Side-chain swaps in a minibinder against a CBS domain-containing protein

An arginine stands out at this site on a CBS domain-containing protein from Planctomycetaceae. It projects from a target helix, offering a charged tip for pairing and a long hydrocarbon stem for packing. All structures here are models, and computation, not experiment, decides whether a swap counts as strengthening, weakening or preserving binding.

Target sequence: MMQVRVRDLMTANPVSVCLGTTLQAAAEQMVQAEASEIYVVDELRRLIGVVPEYDLLKYHLTHNHLAAPIDSLMYVQIESLSPDDDALQLAPLFRDRRNSCMAVTENGQLVGKLSCRDLFRVMLTLDAIAEPEQPSEPGMMKNEVAHSPASTINPPHLSRYGTSINRLQLNTSSGK

Starting binder, 67 residues: DRARRERFFYSRLFIILIRARAASGNAESVRRAWRMMERLFGGDFSEVENMPGFAEARRRYRERLRQ

Co-folded model of the target and the binder:
């Protein structure tokens, strides 16, 4: 059977900024790209960190400014995917995660992202083509809802990201 | 446009799955996947007919209609 790889489904060239970029500039780029997170790269385009949308909002609400460098807020030592990973085997990994996306790196360089929602779309599609009757896409893909399913799959018991920047000096480039 | 981006994501996925299930001889899965793609586009594939693999996926579906 032909493999569905991460490179086949990922969003290429996700929004990113360089180390030292202000939270303001990063937030502006994240909003313009309609992304739920922004990645931080070095001069060689290697993935260094990530800032989720909520963390930028929380920072702004707490400090009333976004003048600080993104380095001060980003998470480092982030798990990432390879473009050659089998996308159909990734769904269980998202049970233990709290972020909405995973970076895709090749030789340490940021090349894409794959969201939890993208993987959910894959899972529902596989179920639908295996069953005699197919549930309509409105119920599976556009669950706009009267109900709020948003937080049901994010149990609080596991680490969401790598090491907090508060505990580490900025990266020593040991890899993933 | 988020809706357009979603349609393209699903199209890539359906094309890949149709080709894979045709290769394994699973005609029912091929027909189901193609029908999901038809519903998504309302039968108008003008946005995606030039995507890599679309022509092959359509061909595999048509072959499976006779089965």
């Amino acid at each position: 059977m032909m493999q569905v790889r991460v490179r086949d489904l990922m969003t290429a060239n996700p929004v990113s900024v360089c180390l030292g970029t202000t939270l303001q500039a990063a937030a502006e780029q994240m909003v313009q790209a309609e992304a739920s997170e922004i990645y931080v790269v070095d001069e060689l385009r290697r993935l260094i960190g990530v800032v989720p949308e909520y963390d930028l909002l929380k920072y702004h609400l707490t400090h009333n400014h976004l003048a600080a460098p993104i380095d001060s807020l980003m998470y480092v030592q982030i798990e990432s995917l390879s473009p050659d990973d089998d996308a159909l085997q990734l769904a269980p990994l998202f049970r233990d995660r709290r972020n909405s996306c995973m970076a895709v790196t090749e030789n340490g360089q940021l090349v894409g992202k794959l969201s939890c929602r993208d993987l959910f779309r894959v899972m529902l599609t596989l179920d639908a083509i295996a069953e005699p009757e197919q549930p309509s896409e409105p119920g599976m893909m556009k669950n706009e809802v009267a109900h709020s399913p948003a937080s049901t799959i994010n149990p609080p018991h596991l680490s969401r990201y790598g090491t907090s920047i508060n505990r580490l000096q900025l990266n020593t480039s040991s890899g993933k | 446009d988020r809706a357009r981006r979603e349609r393209f994501f699903y199209s890539r996925l359906f094309i890949i799955l149709i080709r894979a299930r045709a290769a394994s001889g699973n005609a029912e899965s091929v027909r189901r996947a193609w029908r999901m793609m038809e519903r998504l586009f309302g039968g108008d594939f003008s946005e995606v007919e030039n995507m890599p693999g679309f022509a092959e996926a359509r061909r595999r579906y048509r072959e499976r209609l006779r089965q």

That arginine, Arg121, initially meets Glu6, Phe9 and Tyr10 on the binder's first helix. This helix continues past target Val122, Thr125 and Leu126, while the second lies against Ala128, Ile129 and the following loop. Each candidate is made from, and compared with, the best design so far, called the reference.

1. F9M replaces a first-helix ring that rests against target Leu9, Asp118, Arg121 and Val122. The candidate ranks lower and is set aside. The model cannot place it reliably, so its contacts are unknown, but flexible methionine may fill this spot less well than a broad, rigid ring.

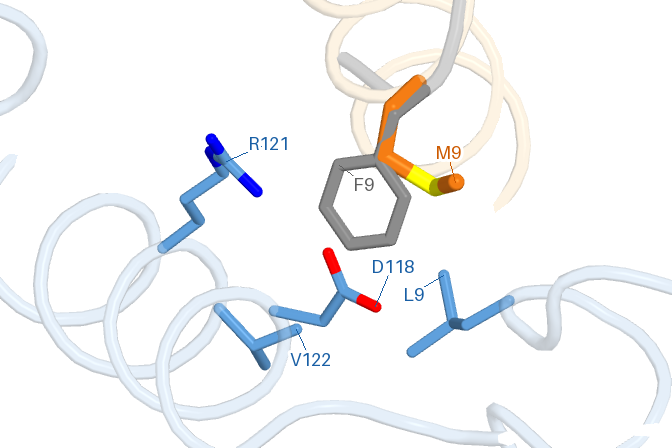
F9M laid onto the earlier pose, with the old side chain gray, the new one orange, and target Leu9, Asp118, Arg121 and Val122 blue. Here and below, any dashes link polar atoms that lie close in one sampled model; the text goes by what most predictions agree on, which may be fewer bonds.

2. L17K+A20S alters the first helix where Leu17 touches target Leu126 and Ile129, and Ala20 touches target Met2. Predicted affinity decreases, and the reference stands. No dependable pose emerges. Polar groups plausibly suit these nonpolar partners poorly, although the effects of the swaps cannot be separated.

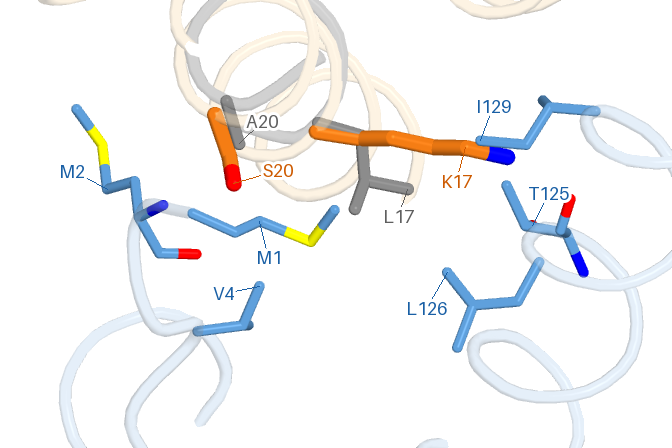
L17K+A20S laid onto the earlier pose, near target Met2, Leu126 and Ile129.

3. R21F exchanges a first-helix arginine lying against target Ile129 for an aromatic residue. The swap is predicted to improve binding greatly, and the candidate becomes the reference. Phe21 contacts target Met2 and Ile129, and binder Met36 now reaches Ile129 too. Binder Leu13 loses target Leu9, and binder Ser29 loses its hydrogen bond to the Ile129 backbone. Covering a hydrophobic patch with an uncharged ring apparently outweighs those losses.

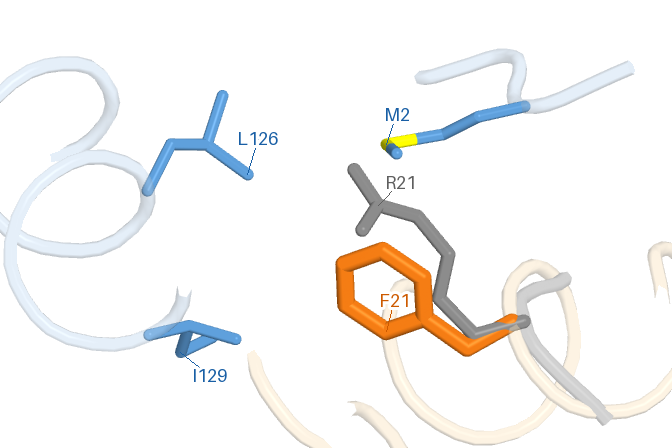
R21F with the old binder laid onto the new pose, beside target Met2, Leu126 and Ile129.

4. F9S+N50D changes Phe9, now against target Leu9, Asp118 and Arg121, and a loop asparagine with no lasting target contact. The pair ranks lower and is dropped. Ser9 only grazes Arg121, Asp50 remains unengaged, and the binder shifts, bringing its Leu13 to Arg121 and its Phe21 to target Leu126. Loss of the ring's packing is the likelier cause.

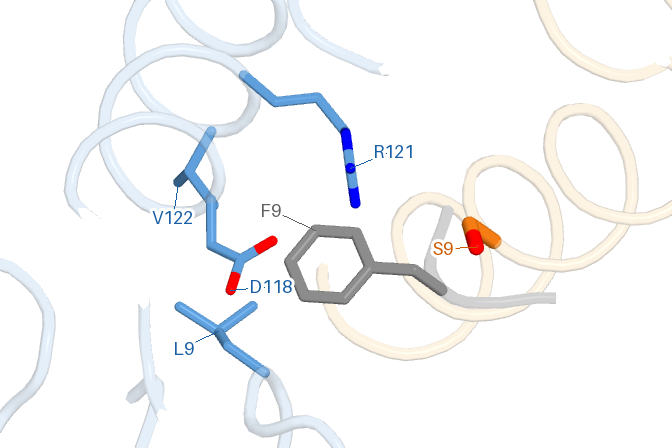
F9S with target Leu9, Asp118, Arg121 and Val122.

5. In I16A+S24Q, both on the first helix, the outgoing isoleucine touches target Asp8 and the serine has no steady partner. Predicted affinity increases, and both swaps are carried forward. Ala16 sits against target Val4 and Asp8, while Gln24 brushes target Met1 and Met2. In the shifted pose, binder Arg12 hydrogen-bonds to the backbone of target Leu9, and binder Leu13 regains contact with that residue. A smaller side chain at 16 may let the helix settle more snugly, but neither swap is tested alone.

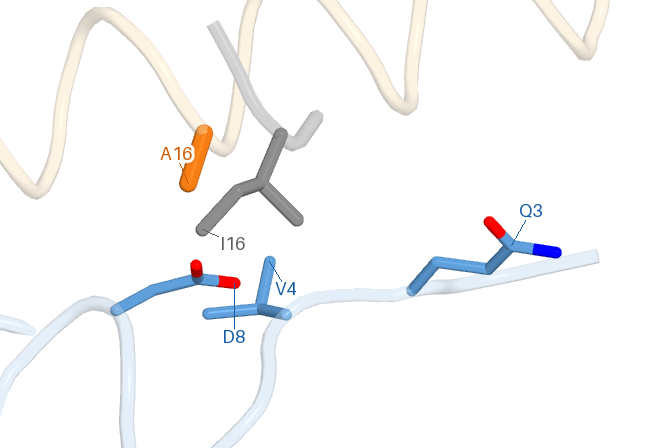
I16A with target Gln3, Val4 and Asp8.

6. E28Y replaces a second-helix glutamate lying near the like charge of target Glu133. The ranking is about the same, so the reference is retained. The pose shifts, and Tyr28 hydrogen-bonds to the backbone of target Glu131. Trading a repulsion for a hydrogen bond may be worth little along this loop, where water could screen charges and compete for polar groups.

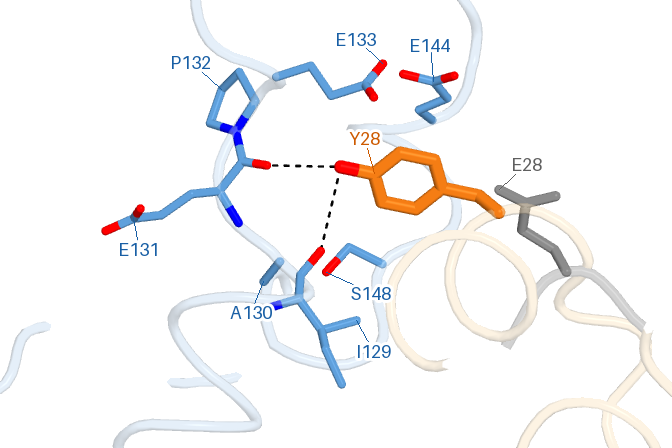
E28Y with target Ile129, Ala130, Glu131, Pro132 and Glu133.

7. L13S puts a small polar residue in place of the first-helix leucine that contacts target Leu9, Val122 and Thr125. By the model, this candidate is far less likely to bind, and it is discarded. Ser13 keeps Val122 and Thr125 but loses Leu9. The binder shifts, gaining contacts through its Phe14 and Leu17 but breaking a salt bridge between its Arg5 and target Glu34. This single swap suggests that nonpolar bulk matters at 13.

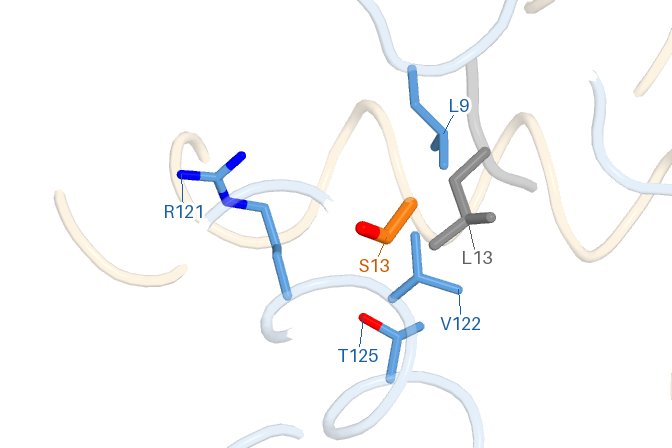
L13S with target Leu9, Arg121, Val122 and Thr125.

8. E6Y+F21D removes both the glutamate that lies along target Arg121 in a salt bridge and the ring that covers target Ile129. Predicted affinity decreases sharply, leaving the reference in place. The model finds no trustworthy arrangement for the complex. The lost charge pair, a carboxylate facing a hydrophobic patch, or both could be responsible.

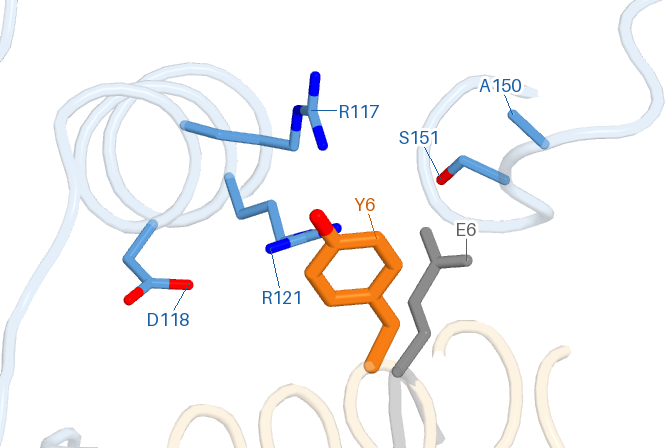
E6Y laid onto the earlier pose, near target Arg117, Asp118 and Arg121.

9. L17F+M36Y introduces a ring on each helix, where Leu17 touches target Leu126 and Met36 touches target Ala128 and Ile129. The combination is predicted to impair binding and is not kept. Phe17 spreads across target Val4, Leu88, Thr125, Leu126 and Ile129, and Tyr36 meets Thr125 and Ala128. The pose moves, and binder Ala16 leaves target Asp8. The added bulk may unseat the helices despite the wider contact.

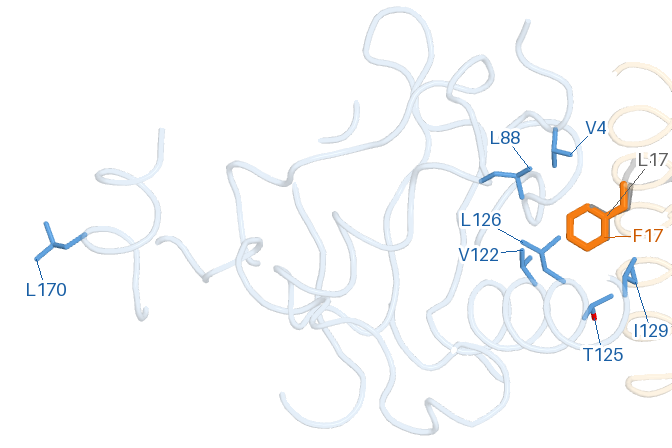
L17F with target Val4, Leu88, Thr125, Leu126 and Ile129.

10. F9V+A33G shrinks both Phe9, which contacts target Leu9, Asp118 and Arg121, and a second-helix alanine that just reaches target Ile129. The candidate ranks far lower and goes no further. Val9 retains only Arg121, and in the altered pose binder Arg12 loses its hydrogen bond to target Leu9. Besides the lost packing, valine and glycine both favor helices less than the residues they replace, which may add to the cost.

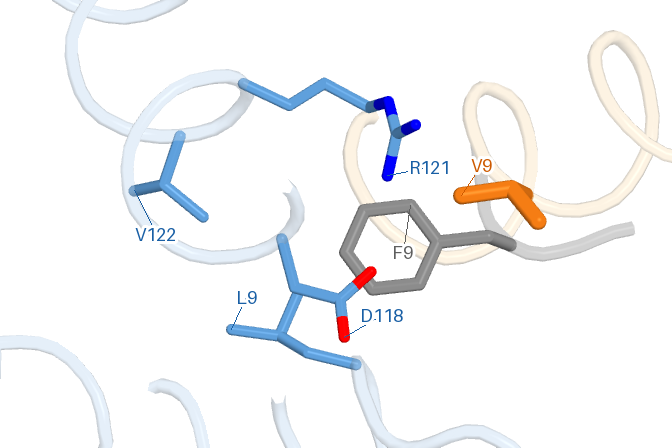
F9V with target Leu9, Asp118, Arg121 and Val122.

11. F9L+R32W changes the same phenylalanine together with second-helix Arg32, which lies against target Ile129 and Pro132 and hydrogen-bonds to the backbone of Ile129 and Glu131. The swaps are predicted to impair binding severely, and neither is adopted. Without a reliable pose, any explanation is tentative: leucine lacks the ring's flat surface, and tryptophan cannot reproduce arginine's flexible array of hydrogen-bond donors.

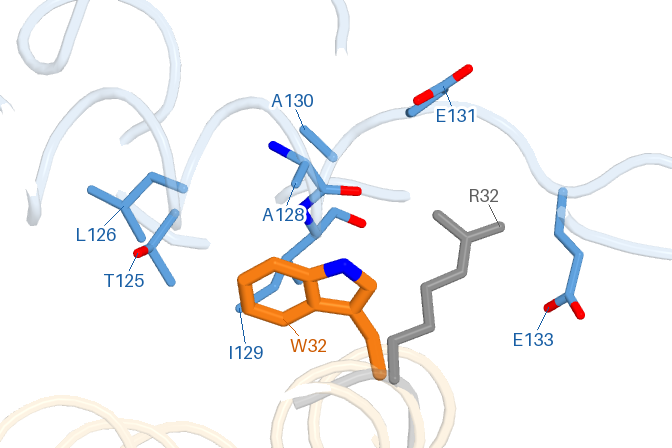
R32W laid onto the earlier pose, near target Ile129, Ala130, Glu131 and Glu133.

12. Q24E+E28D puts a charge on the residue that brushes target Met1 and Met2, and shortens the acid near target Glu133. Predicted affinity is essentially unchanged, and the reference stays. Glu24 still skims Met1, while Asp28 has no persistent partner. Both positions appear peripheral enough to tolerate conservative swaps.

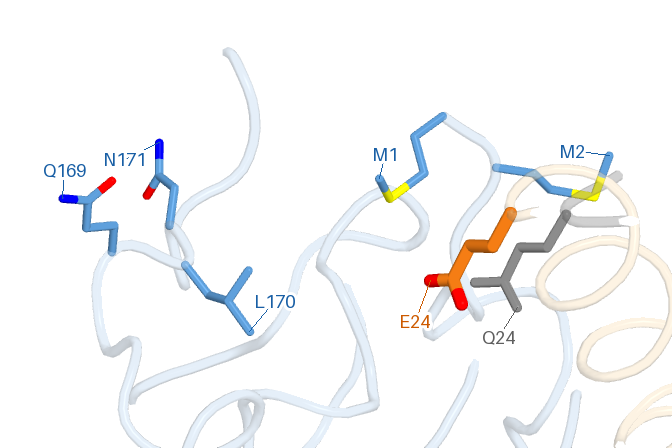
Q24E with target Met1, Met2 and Leu170.

13. R2A removes a positive charge at the start of the first helix, close to the similarly charged target Arg117. The candidate ranks about level with the reference and does not replace it. Ala2 makes only glancing contact with target Glu34. The repulsion it relieves is probably weak at this end of the helix.

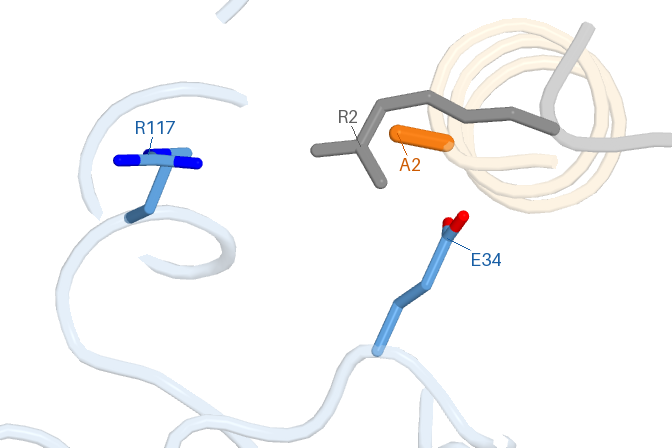
R2A with target Glu34 and Arg117.

14. Y10R+N26D replaces a first-helix tyrosine resting on target Arg121 and Ile153, along with a loop asparagine that has no regular target contact. The model rates this candidate less likely to bind, so it is set aside. Neither new residue holds on to the target, although binder Arg39 gains a salt bridge with target Glu133. The likelier cost is at position 10, where a ring against Arg121 gives way to a like charge.

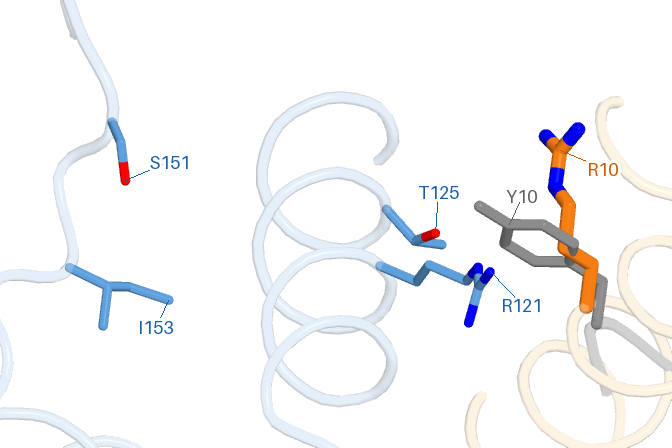
Y10R with target Arg121, Thr125, Ser151 and Ile153.

15. F9S+A20L takes the ring away from target Leu9, Asp118 and Arg121 and enlarges an alanine that lightly touches target Met2 and Gln3. Predicted affinity decreases, and the reference holds. Ser9 contacts only Arg121, while Leu20 adds faint contacts with target Val4 and Leu88. The binder shifts, pairing its Glu6 with target Arg117 but losing the bond from its Arg12 to target Leu9. These gains seem insufficient to replace the ring.

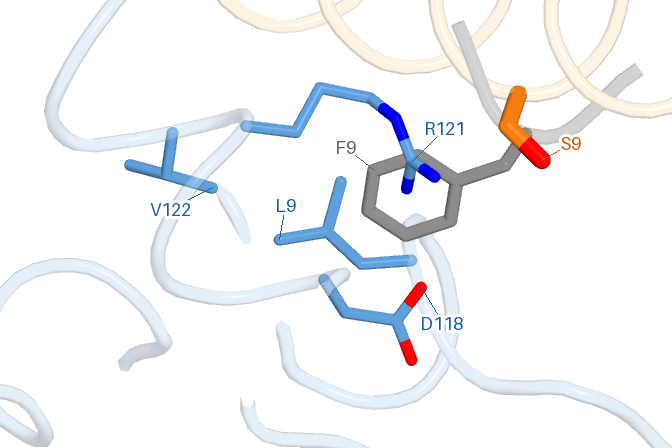
F9S beside target Leu9, Asp118, Arg121 and Val122.

16. L13A+F21L trims Leu13, which meets target Leu9, Val122 and Thr125, and Phe21, which meets target Ile129. This candidate ranks lower and is not retained. In a shifted pose, Ala13 hardly reaches Leu9 and Val122, and Leu21 rests on target Met2 instead of Ile129. Both replacements are nonpolar, which suggests that size and shape also matter at one or both positions.

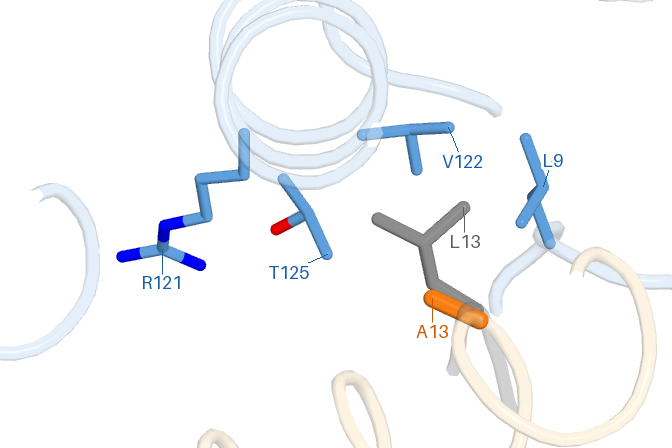
L13A with target Leu9, Arg121, Val122 and Thr125.

17. S29F+M36Q alters the second helix, where Ser29 grazes target Ile129 and Met36 lies on target Ala128 and Ile129. The pair is predicted to improve binding and joins the reference. The new side chains keep much the same contacts as the old, so local contacts do not explain the gain. A shift in pose may contribute, as binder Phe9 reaches target Val122 and binder Arg32 hydrogen-bonds to the backbone of target Ala130. Neither swap can be credited alone.

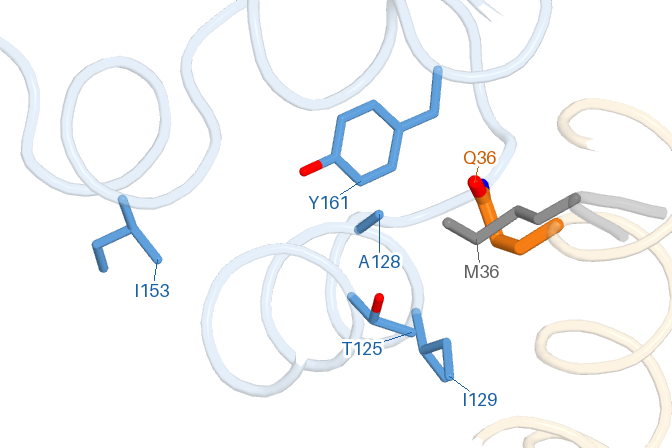
M36Q with target Thr125, Ala128 and Ile129.

The best design overall is candidate 17, which carries I16A+R21F+S24Q+S29F+M36Q. It ranks far higher than the start, and its interface is modelled with confidence.

Final binder: DRARRERFFYSRLFIALIRAFAAQGNAEFVRRAWRQMERLFGGDFSEVENMPGFAEARRRYRERLRQ

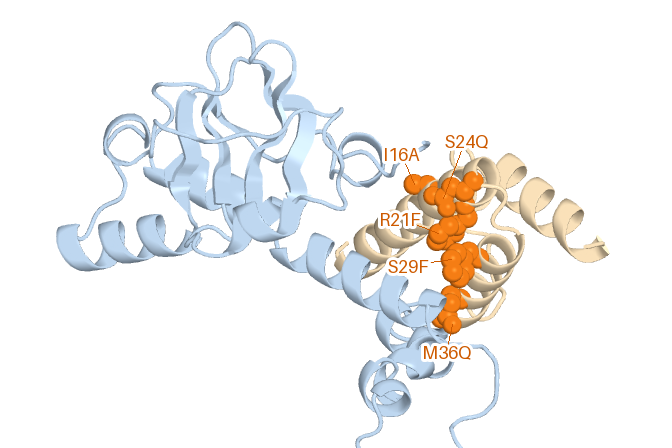
The final complex, with the target pale blue, the binder pale orange and side chains that differ from the start as orange spheres.

The predictions favor a binder whose first helix presents a hydrophobic face to target Leu9 and the helix running from Asp118 to Ile129. Single swaps give the firmest support to phenylalanine at binder position 9, leucine at 13 and phenylalanine at 21. Paired swaps are consistent with tyrosine at 10 and glutamate at 6 against target Arg121, and with leucine at 17 against target Leu126. Binder Ala16 with Gln24, and Phe29 with Gln36, are supported only as pairs.

Around this core, the modelled interface uses binder arginines. Arg12 hydrogen-bonds to the backbone of target Asp8, Leu9 and Met10, and Arg32 to that of target Ile129 and Ala130. Binder Arg5, Arg19 and Arg35 form salt bridges with target Glu34, Asp8 and Glu133, respectively, though no swap tests them directly.

The swaps tried at binder positions 2 and 28 make little predicted difference. The predictions argue against giving up the ring at 9 or shrinking the leucine at 13. On the weaker evidence of paired swaps, they also disfavor a positive charge at 10 or 17, an acid at 21, tryptophan at 32, and rings at 17 and 36 together.